# Editing an antibody Fv against Pseudomonas RsfS

The starting design is an antibody Fv that sits across the strands, loops and a helical stretch of the Pseudomonas ribosomal silencing factor RsfS.

Target sequence: MFMSKQKLSSEEIVDLAIAALEDVKGTDILKMDVRDKTSIADYMLICTGSSNRQLNALVENVREKVKAAGVQPLSEEGKGDSDWVLLDLGDVVVHVMTAASRQFYDLERLWQGAEQSRAASAAHHTPGHE

Starting design: VH: QVQLQESGPGLVKPSETLSLTCTVSGFSLRTYIVHWVRQAPGKGLEWLGVIALFDITAYNTPFTSRLTISVDTSKNQFSLKLSSVTAADTAVYYCARQTGEVLDHWGQGTLVTVSS VL: EIVLTQSPDFQSVTPKEKVTITCRASQSVGKYLHWYQQKPDQSPKLLIKHASTLESGIPSRFSGSGSGTDFTLTINSLEAEDAATYYCQQGTIISATFGQGTKLEIK

Structure prediction before any mutation:
Amino acid sequence: MFMSKQKLSSEEIVDLAIAALEDVKGTDILKMDVRDKTSIADYMLICTGSSNRQLNALVENVREKVKAAGVQPLSEEGKGDSDWVLLDLGDVVVHVMTAASRQFYDLERLWQGAEQSRAASAAHHTPGHE
Amino acid sequence: QVQLQESGPGLVKPSETLSLTCTVSGFSLRTYIVHWVRQAPGKGLEWLGVIALFDITAYNTPFTSRLTISVDTSKNQFSLKLSSVTAADTAVYYCARQTGEVLDHWGQGTLVTVSS
Amino acid sequence: EIVLTQSPDFQSVTPKEKVTITCRASQSVGKYLHWYQQKPDQSPKLLIKHASTLESGIPSRFSGSGSGTDFTLTINSLEAEDAATYYCQQGTIISATFGQGTKLEIK
């Protein structure tokens, strides 16, 4: 079977998503390589937005840009009035969050400890204290 | 549409292991955050633990030695095992899905009675 | 560990009255405090997220306020179907805490 357009690599998808987040003035963009932590995705992106309206605009632009490049998003969670919106692109999972939500839920620390999830979860306190 | 449904034996003998299954549909098993919560008769809601993406688990402190939460994504099932049960573990058990910051979808609950 | 303390534990109320339920957190949770309604023999139902944002489909007579440690759920003109137990909740993706609940009964 021959196709006229090659499937994007996970690295190409993540770079496209980052550019789309930057176009809408997303800040504090963090790319995490999670290939050694899970088989579900290759990269996780975390981006800060200033309001839930900007979070929705960030996600919408990522969706539009990746669709234009031939990547069909799998799902979206939290759209509307959430301080945390997730866009699942398959090889890349995108989180857009307000600064307060990002600090409170501490996603990057959680995913950095996934290989030790039993021990880390048992010893881990909620973000920001103790 | 998102659905969660708890199932398992309604009666468990003291000192044995309580085992429950939460069968889910209508949401991605790639980005799940699923909690277990119980409610003793006439009492409030008590959080037991959570399983999230990358099989990360966390348990409420009183249960860390007795509780195991797991997932089988090929079967759309989340499982709870609570060992060494006593009458104090009699409760309605719920599974609930977290979206963003909230537990927005709950199963109907299943009553488990611990009795001789 | 964060403890949520609700007040009152129980309140007998008359339809059309204004009802106020409070929740106090032992540490600041910012705005990340949520309210659930549980009617007899039913699962909990989300009412309010982020202290004050009504969930879709929830009647406008419900409102929430507060931040940090002190939060309030208000029912501005009680209806008979509002007889239920109300819980506040906070958490991260690795924890959750519920208040002990506030039961409202009609008259």
């Amino acid at each position: 079977m021959f196709m006229s357009k090659q499937k994007l690599s996970s690295e190409e998808i993540v770079d496209l998503a980052i550019a789309a987040l930057e176009d809408v003035k997303g800040t504090d963009i963090l790319k995490m390589d999670v290939r050694d932590k899970t088989s579900i995705a290759d990269y996780m992106l975390i981006c800060t937005g200033s309001s839930n309206r900007q979070l929705n605009a960030l996600v919408e632009n990522v969706r539009e840009k990746v669709k234009a490049a031939g990547v069909q998003p799998l799902s979206e969670e939290g759209k509307g009035d959430s301080d945390w919106v997730l866009l699942d692109l398959g090889d890349v999972v995108v989180h857009v969050m307000t600064a307060a939500s990002r600090q409170f839920y501490d996603l990057e620390r959680l995913w950095q400890g996934a290989e030790q999830s039993r021990a880390a979860s048992a010893a881990h306190h909620t973000p920001g204290h103790e | 549409q998102v659905q969660l449904q708890e199932s398992g034996p309604g009666l468990v003998k003291p000192s044995e292991t309580l085992s429950l299954t939460c069968t889910v549909s209508g949401f991605s098993l790639r980005t799940y955050i699923v909690h277990w919560v119980r409610q003793a008769p006439g009492k409030g809601l008590e959080w037991l633990g959570v399983i999230a993406l990358f099989d990360i688990t966390a348990y409420n402190t009183p249960f860390t030695s007795r509780l195991t939460i797991s997932v089988d994504t090929s079967k759309n099932q989340f499982s709870l095992k609570l060992s060494s049960v006593t009458a104090a573990d009699t409760a309605v058990y719920y599974c609930a899905r977290q979206t963003g910051e909230v537990l927005d979808h709950w199963g109907q609950g299943t009553l488990v009675t611990v009795s001789s | 560990e964060i403890v949520l303390t609700q007040s009152p534990d129980f309140q007998s109320v008359t339809p059309k009255e204004k009802v106020t339920i409070t929740c106090r957190a032992s540490q600041s949770v910012g705005k990340y405090l949520h309210w659930y309604q549980q009617k007899p023999d039913q699962s909990p139902k989300l009412l309010i997220k982020h202290a004050s944002t009504l969930e879709s489909g929830i009647p406008s007579r419900f409102s929430g306020s507060g931040s940090g440690t002190d939060f309030t759920l208000t029912i501005n003109s009680l209806e008979a179907e509002d007889a239920a137990t109300y819980y506040c909740q906070q958490g991260t993706i690795i924890s959750a805490t519920f208040g002990q609940g506030t039961k409202l009964e009609i008259k």

All structures and binding outcomes here are computational estimates, and none has been measured. Numbering runs sequentially along each chain and follows no antibody scheme. Antibody residues are labelled VH or VL, and unlabelled residues belong to the target.

VH Arg30 forms a salt bridge with Asp88, VH Thr31 rests on the strands, and VH Phe54 lies against Val34, Thr38 and Trp111. In CDR-H3, VH Arg97 pairs with Glu77, while VH Glu101 hydrogen-bonds to the segment from Ser82 to Trp84. VL Lys31 and VL Lys49 meet the acidic loop residues Asp83 and Asp81, respectively, and CDR-L1 and CDR-L3 cover the helical surface around Phe104. Each round applies an edit to the parent, the best design so far, and is judged against it.

## The VL loops on the helical surface

Round 1 makes VL G91E, and predicted affinity falls sharply. VL Gly91, in CDR-L3, only grazes Phe104 and Tyr105. The variant has no reliably modelled pose, so its contacts are unknown, but a carboxylate is plausibly costly beside these aromatic rings, where it could lose water without gaining a partner.

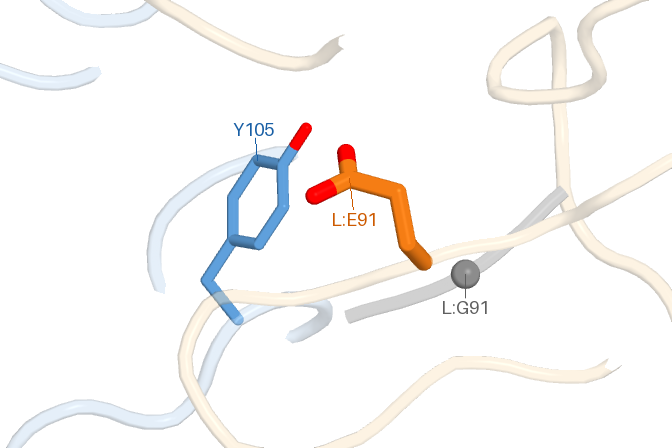
VL G91E beside target Tyr105, with the old side chain in gray, the new one in orange and the target in blue. The close-ups each come from a single predicted structure, whose polar contacts are dashed; the text goes by what most predictions agree on, which may be fewer bonds.

Round 2 tries VL Y32N, and the predicted effect is strongly negative. In CDR-L1, VL Tyr32 lies against Asp83, Ala100, Ser101 and Phe104, and hydrogen-bonds to Asp83 and the Ser101 backbone. The variant cannot be placed with confidence. Asparagine can form hydrogen bonds too, but it probably lacks the reach and broad surface to link loop and helix.

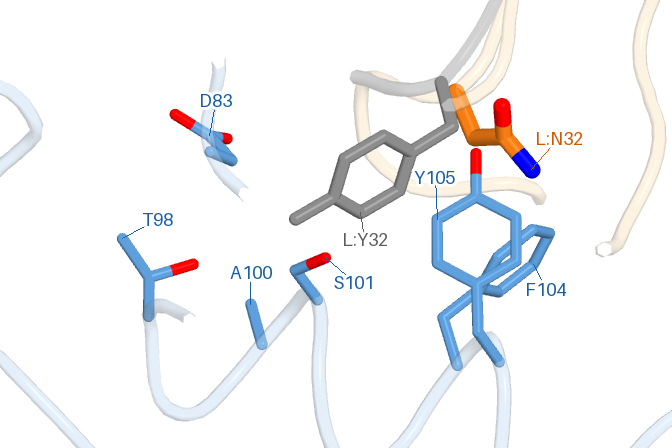
VL Y32N, with the variant laid onto the parent's pose, among target Asp83, Thr98, Ala100, Ser101, Phe104 and Tyr105.

In round 3, VL T92I leaves predicted affinity about the same. VL Thr92 touches Phe104 and Tyr105, whereas isoleucine keeps only Tyr105. Elsewhere, VL Val29 picks up Phe104, VL Tyr32 reaches Tyr105 and VL Ile94 meets Asp106. The packing seems to be redistributed without net benefit, and the parent stays.

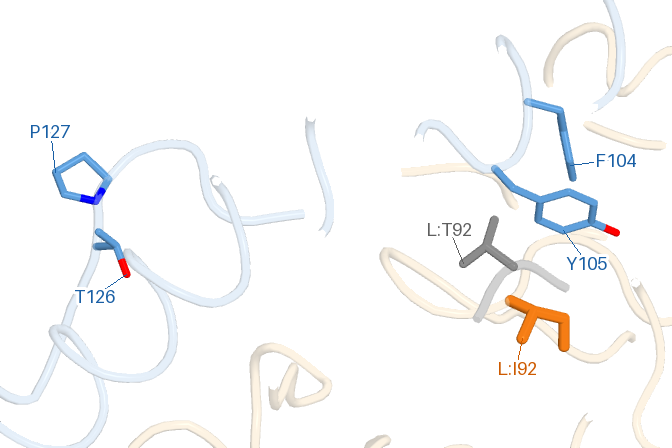
VL T92I with target Phe104, Tyr105, Thr126 and Pro127.

Round 4 introduces VL G91M, and the predicted effect is neutral. Like glycine, methionine makes only glancing contact with Phe104 and Tyr105. The edit is not kept, but tolerance of such a long side chain suggests that size alone does not explain the glutamate result.

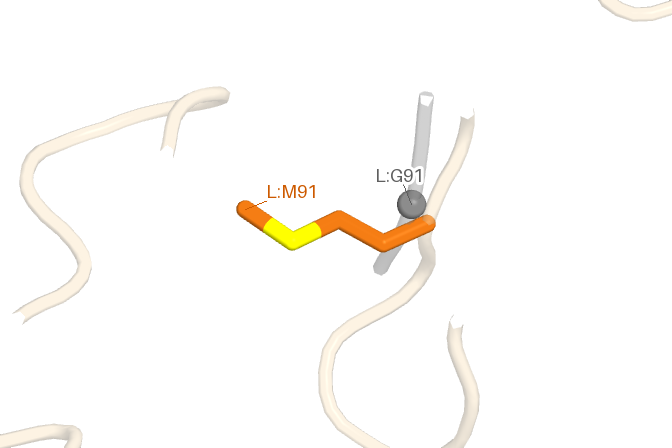
VL G91M, with no target residue near enough to be drawn.

With VL G91D in round 5, the modelled interface deteriorates severely. The light touch of glycine on Phe104 and Tyr105 gives way to an uncertain pose. Both acids now fare badly where methionine is tolerated, which points to negative charge as the likely problem.

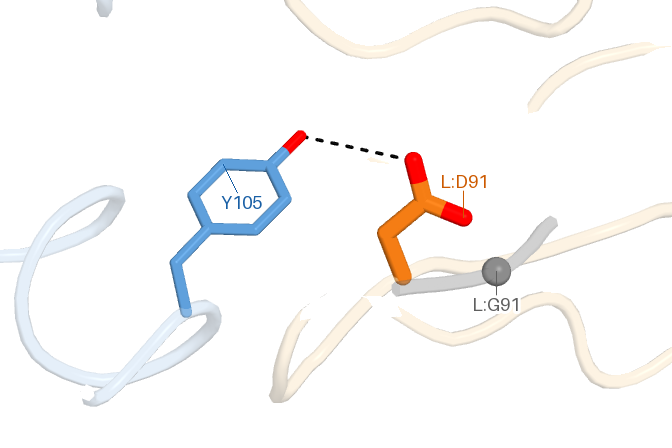
VL G91D next to target Tyr105.

## The VH loops at the Ser82 loop and the strands

Round 6 makes VH E101Q, and predicted affinity decreases. VH Glu101 hydrogen-bonds to Ser82 and the backbone of Asp83 and Trp84 while leaning on Tyr105. No dependable pose emerges for glutamine. Its shape is similar, but it removes the charge and replaces an acceptor oxygen with a donor group, which may suit this loop less well.

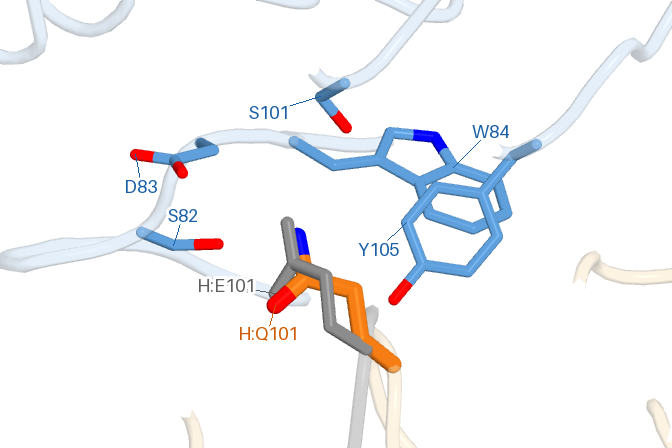
VH E101Q among target Ser82, Asp83, Trp84, Ser101 and Tyr105.

Round 7 tests VH E101Y, and the predicted effect is negative. The pose is again too uncertain to read. An aromatic ring could in principle lie against Tyr105, but it is unlikely to reproduce the hydrogen bonds of a compact carboxylate.

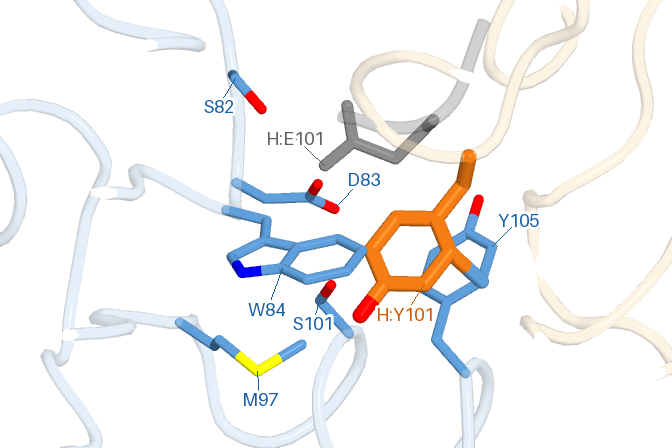
VH E101Y with target Ser82, Asp83, Trp84, Met97, Ser101 and Tyr105.

In round 8 the edit is VH T31V, and predicted affinity rises. In CDR-H1, threonine contacts Leu86, Asp88 and Val93, while valine keeps just the hydrophobic Leu86 and Val93. Exchanging a hydroxyl for a methyl preserves the branched shape and probably matches this nonpolar patch better. Contacts also shift farther away: VL Val29 gains Phe104 and VL Tyr32 gains Tyr105, as VL Thr92 loses both. This variant becomes the parent.

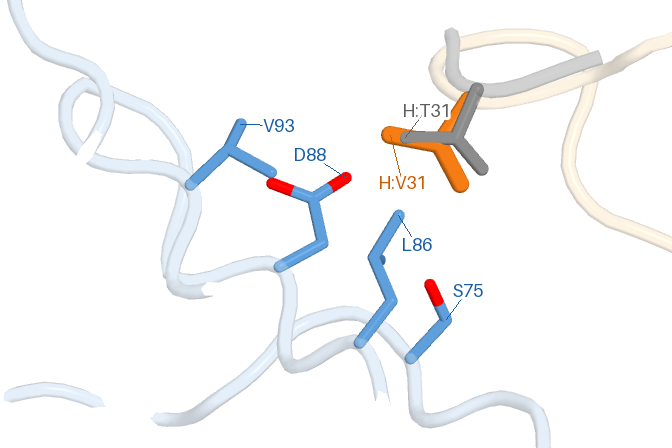
VH T31V against target Ser75, Leu86, Asp88 and Val93.

## Around Phe104 and Tyr105

Round 9 makes VL Y32F, and the modelled interface deteriorates. Without the hydroxyl, the hydrogen bonds to Asp83 and the Ser101 backbone disappear, and the ring's broad packing shrinks to Phe104 alone. VH Glu101 also loses its bond to the Asp83 backbone. The hydroxyl appears to seat the ring and support the neighbouring polar contacts.

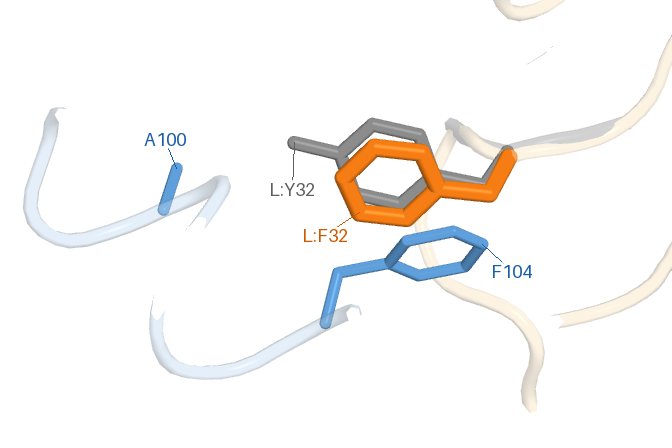
VL Y32F, with the parent laid onto the new pose, beside target Ala100 and Phe104.

Round 10 brings VL Q90D, and predicted affinity falls steeply. VL Gln90 merely brushes Phe104, and the variant yields no trustworthy pose, so the contacts do not explain the size of the loss. Aspartate may disturb the conformation of CDR-L3, or its charge may be unwelcome here.

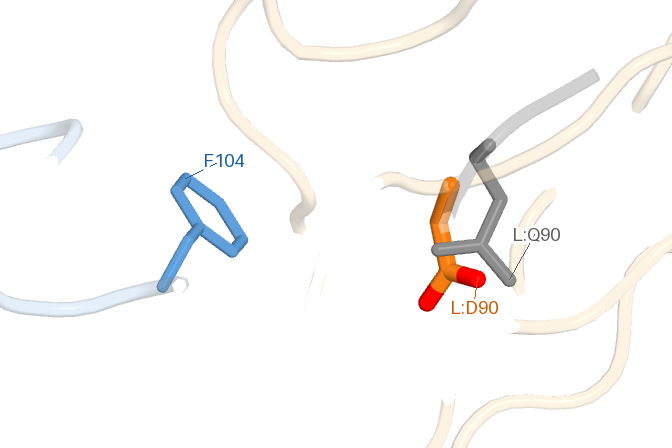
VL Q90D near target Phe104.

After VL G91V in round 11, predicted affinity is essentially unchanged. Where glycine skims Phe104 and Tyr105, valine makes a backbone hydrogen bond to Tyr105. VL Thr92 regains Phe104, and VH Thr99 meets Glu77. These additions bring no clear benefit and the edit is not retained, though the position again accepts an uncharged side chain.

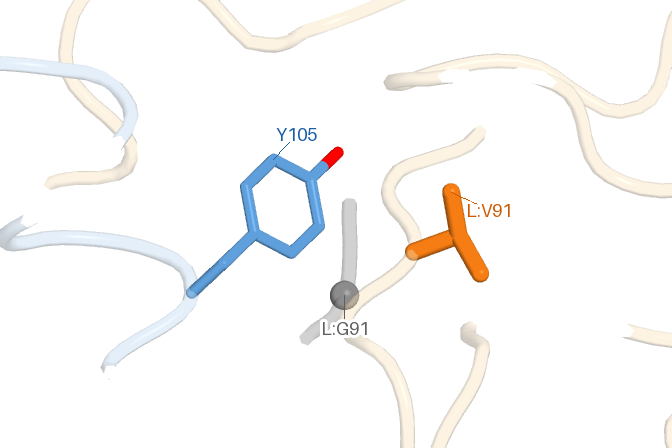
VL G91V alongside target Tyr105.

## The loop from Gly78 to Asp83

Round 12 makes the framework edit VL K49Y, and the modelled interface improves. Lysine's salt bridge with Asp81 is replaced by tyrosine packing against Lys79. CDR-H3 also engages this loop: VH Thr99 contacts Gly78, VH Val102 contacts Lys79, and VH Asp104 forms a salt bridge with Lys79. Removing a positive charge and supplying a ring plausibly lets the target's lysine settle between the two chains. The edit joins VH T31V in the parent.

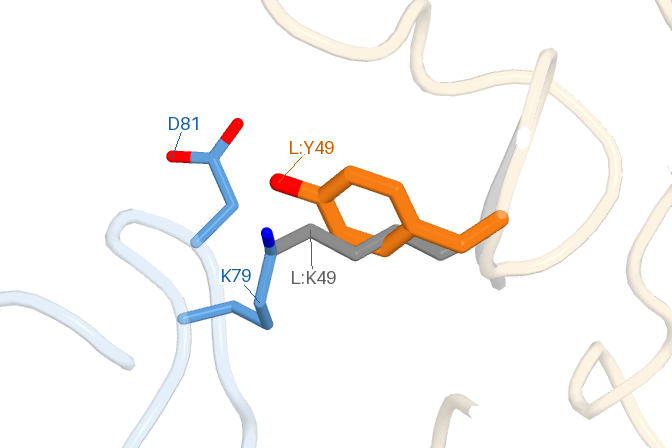
VL K49Y with target Lys79 and Asp81.

Round 13 tries VH E101V, and predicted affinity decreases greatly. Valine still touches Tyr105, but the hydrogen bonds to Ser82 and the Asp83 backbone are gone, and a new contact between VH Phe54 and Ala41 does not compensate. Together with glutamine and tyrosine, this suggests that the site favors the carboxylate itself.

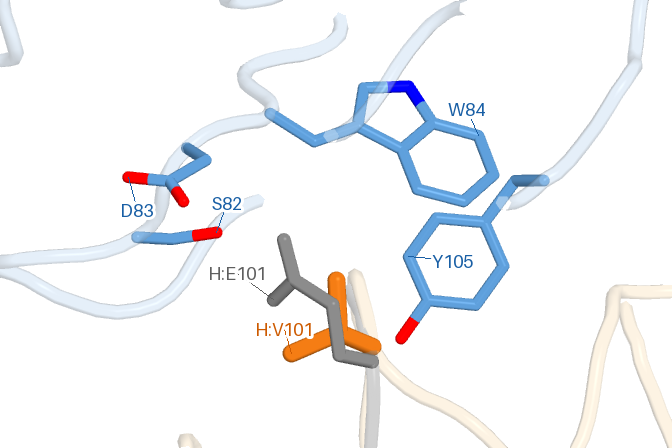
VH E101V among target Ser82, Asp83, Trp84 and Tyr105.

## CDR-H2 at Ile40 and CDR-L2 at Lys79

For VH F54Q in round 14, the predicted effect is strongly negative. In this parent, VH Phe54 lies against Thr38, Ile40 and Trp111, of which glutamine retains only Ile40. VH Asp55 gains packing and a hydrogen bond with Thr38, and VH Val31 touches Asp88, without offsetting the loss. A polar amide is probably a poor match for this largely hydrophobic patch.

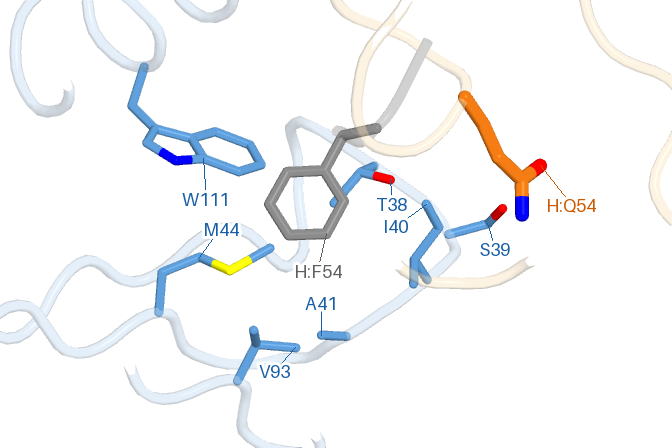
VH F54Q with target Thr38, Ser39, Ile40, Ala41, Met44, Val93 and Trp111.

Round 15 introduces VL E55V, and the modelled interface deteriorates sharply. VL Glu55 forms a salt bridge with Lys79, whereas valine finds no consistent target contact. VH Thr99 also loses Gly78, VH Val102 loses Lys79 and VH Phe54 loses Ile40. The charge pair seems to hold the target loop where CDR-H3 can reach it.

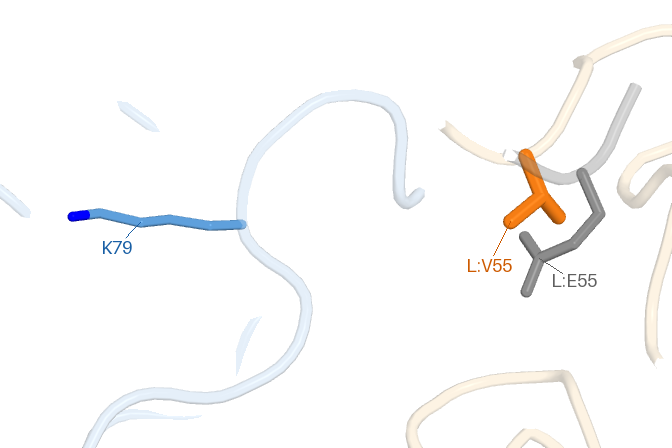
VL E55V beside target Lys79.

## The strand face and the neighbouring Ile40 patch

Round 16 makes VH G100L, and predicted affinity increases greatly. VH Gly100 hardly reaches Ser82 and Trp84, while leucine lies across Glu77, Gly78, Trp84, Val85 and Leu86. It probably fills an empty space and buries nonpolar surface on the strands.

Next door, VH Glu101 gains packing with Asp83 and Trp84, although it loses its Ser82 hydrogen bond and comes close to the like charge of Asp83. VH Val31 also gives up Val93, and VL Thr92 gives up Phe104. The new packing apparently outweighs these costs, and the edit is carried into the parent.

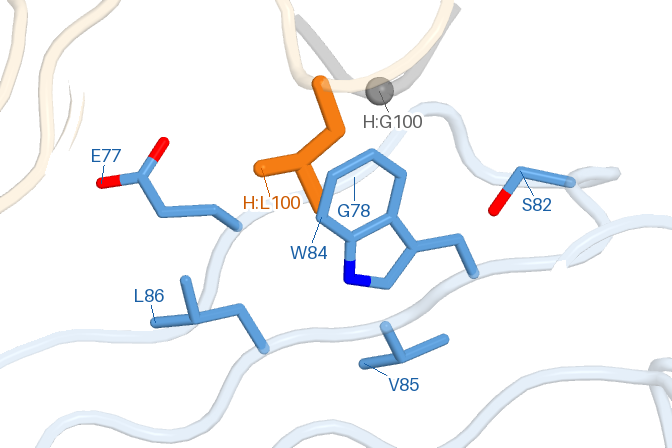
VH G100L against target Glu77, Gly78, Ser82, Trp84, Val85 and Leu86.

Round 17 tests VH F54V, and predicted affinity holds about level. Phenylalanine now contacts Thr38, Ile40, Met44, Val93 and Trp111. Valine keeps only Ile40, but VH Leu53 takes up contact with Trp111. The contrast with glutamine suggests that nonpolar character matters more than the ring, although the two edits are made on different parents. The parent keeps phenylalanine.

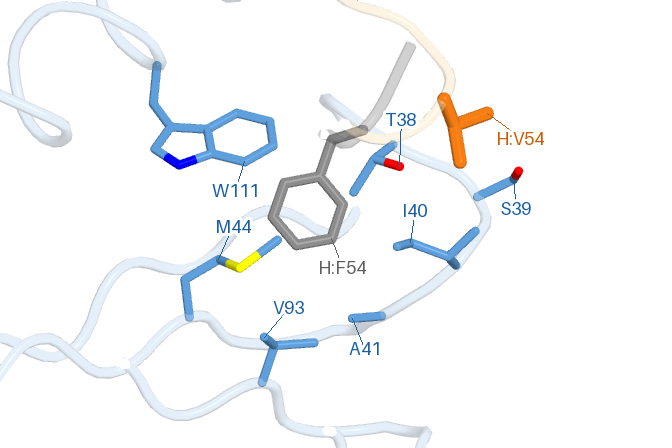
VH F54V with target Thr38, Ser39, Ile40, Ala41, Met44, Val93 and Trp111.

## The whole interface

The best design overall is the round 16 variant, carrying VH T31V/G100L and VL K49Y. Its predicted affinity is far higher than that of the starting design, and its interface is modelled with confidence.

Final design: VH: QVQLQESGPGLVKPSETLSLTCTVSGFSLRVYIVHWVRQAPGKGLEWLGVIALFDITAYNTPFTSRLTISVDTSKNQFSLKLSSVTAADTAVYYCARQTLEVLDHWGQGTLVTVSS VL: EIVLTQSPDFQSVTPKEKVTITCRASQSVGKYLHWYQQKPDQSPKLLIYHASTLESGIPSRFSGSGSGTDFTLTINSLEAEDAATYYCQQGTIISATFGQGTKLEIK

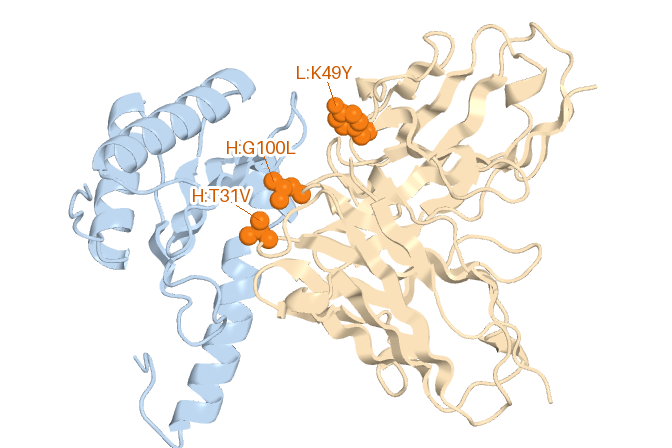
The whole final complex, with the target in pale blue, the binder in pale orange and the side chains that differ from the start as orange spheres.

On the target's strands, the predictions favor aliphatic side chains: leucine at VH 100 over Trp84 to Leu86, and valine at VH 31 against Leu86. The adjacent Ile40 patch accepts phenylalanine or valine at VH 54, while polar glutamine is disfavored.

Along the loop from Gly78 to Asp83, they favor specific polar groups. Lys79 is best accommodated by tyrosine at VL 49, with VL Glu55 and VH Asp104 as charge partners. Near Asp83, VH 101 prefers glutamate to every replacement tried, and VL 32 prefers tyrosine, with both its ring and its hydroxyl. The salt bridges from VH Arg30, VH Arg97 and VL Lys31 are present in both the starting and final models, though no round tests them.

Beside Phe104 and Tyr105, the predictions favor keeping acidic residues out of VL 90 and VL 91, and larger nonpolar side chains at VL 91 or VL 92 offer no clear gain. Added hydrophobic surface is expected to help most where it reaches the strand face, and is best avoided where it would replace the glutamate at VH 101 or VL 55.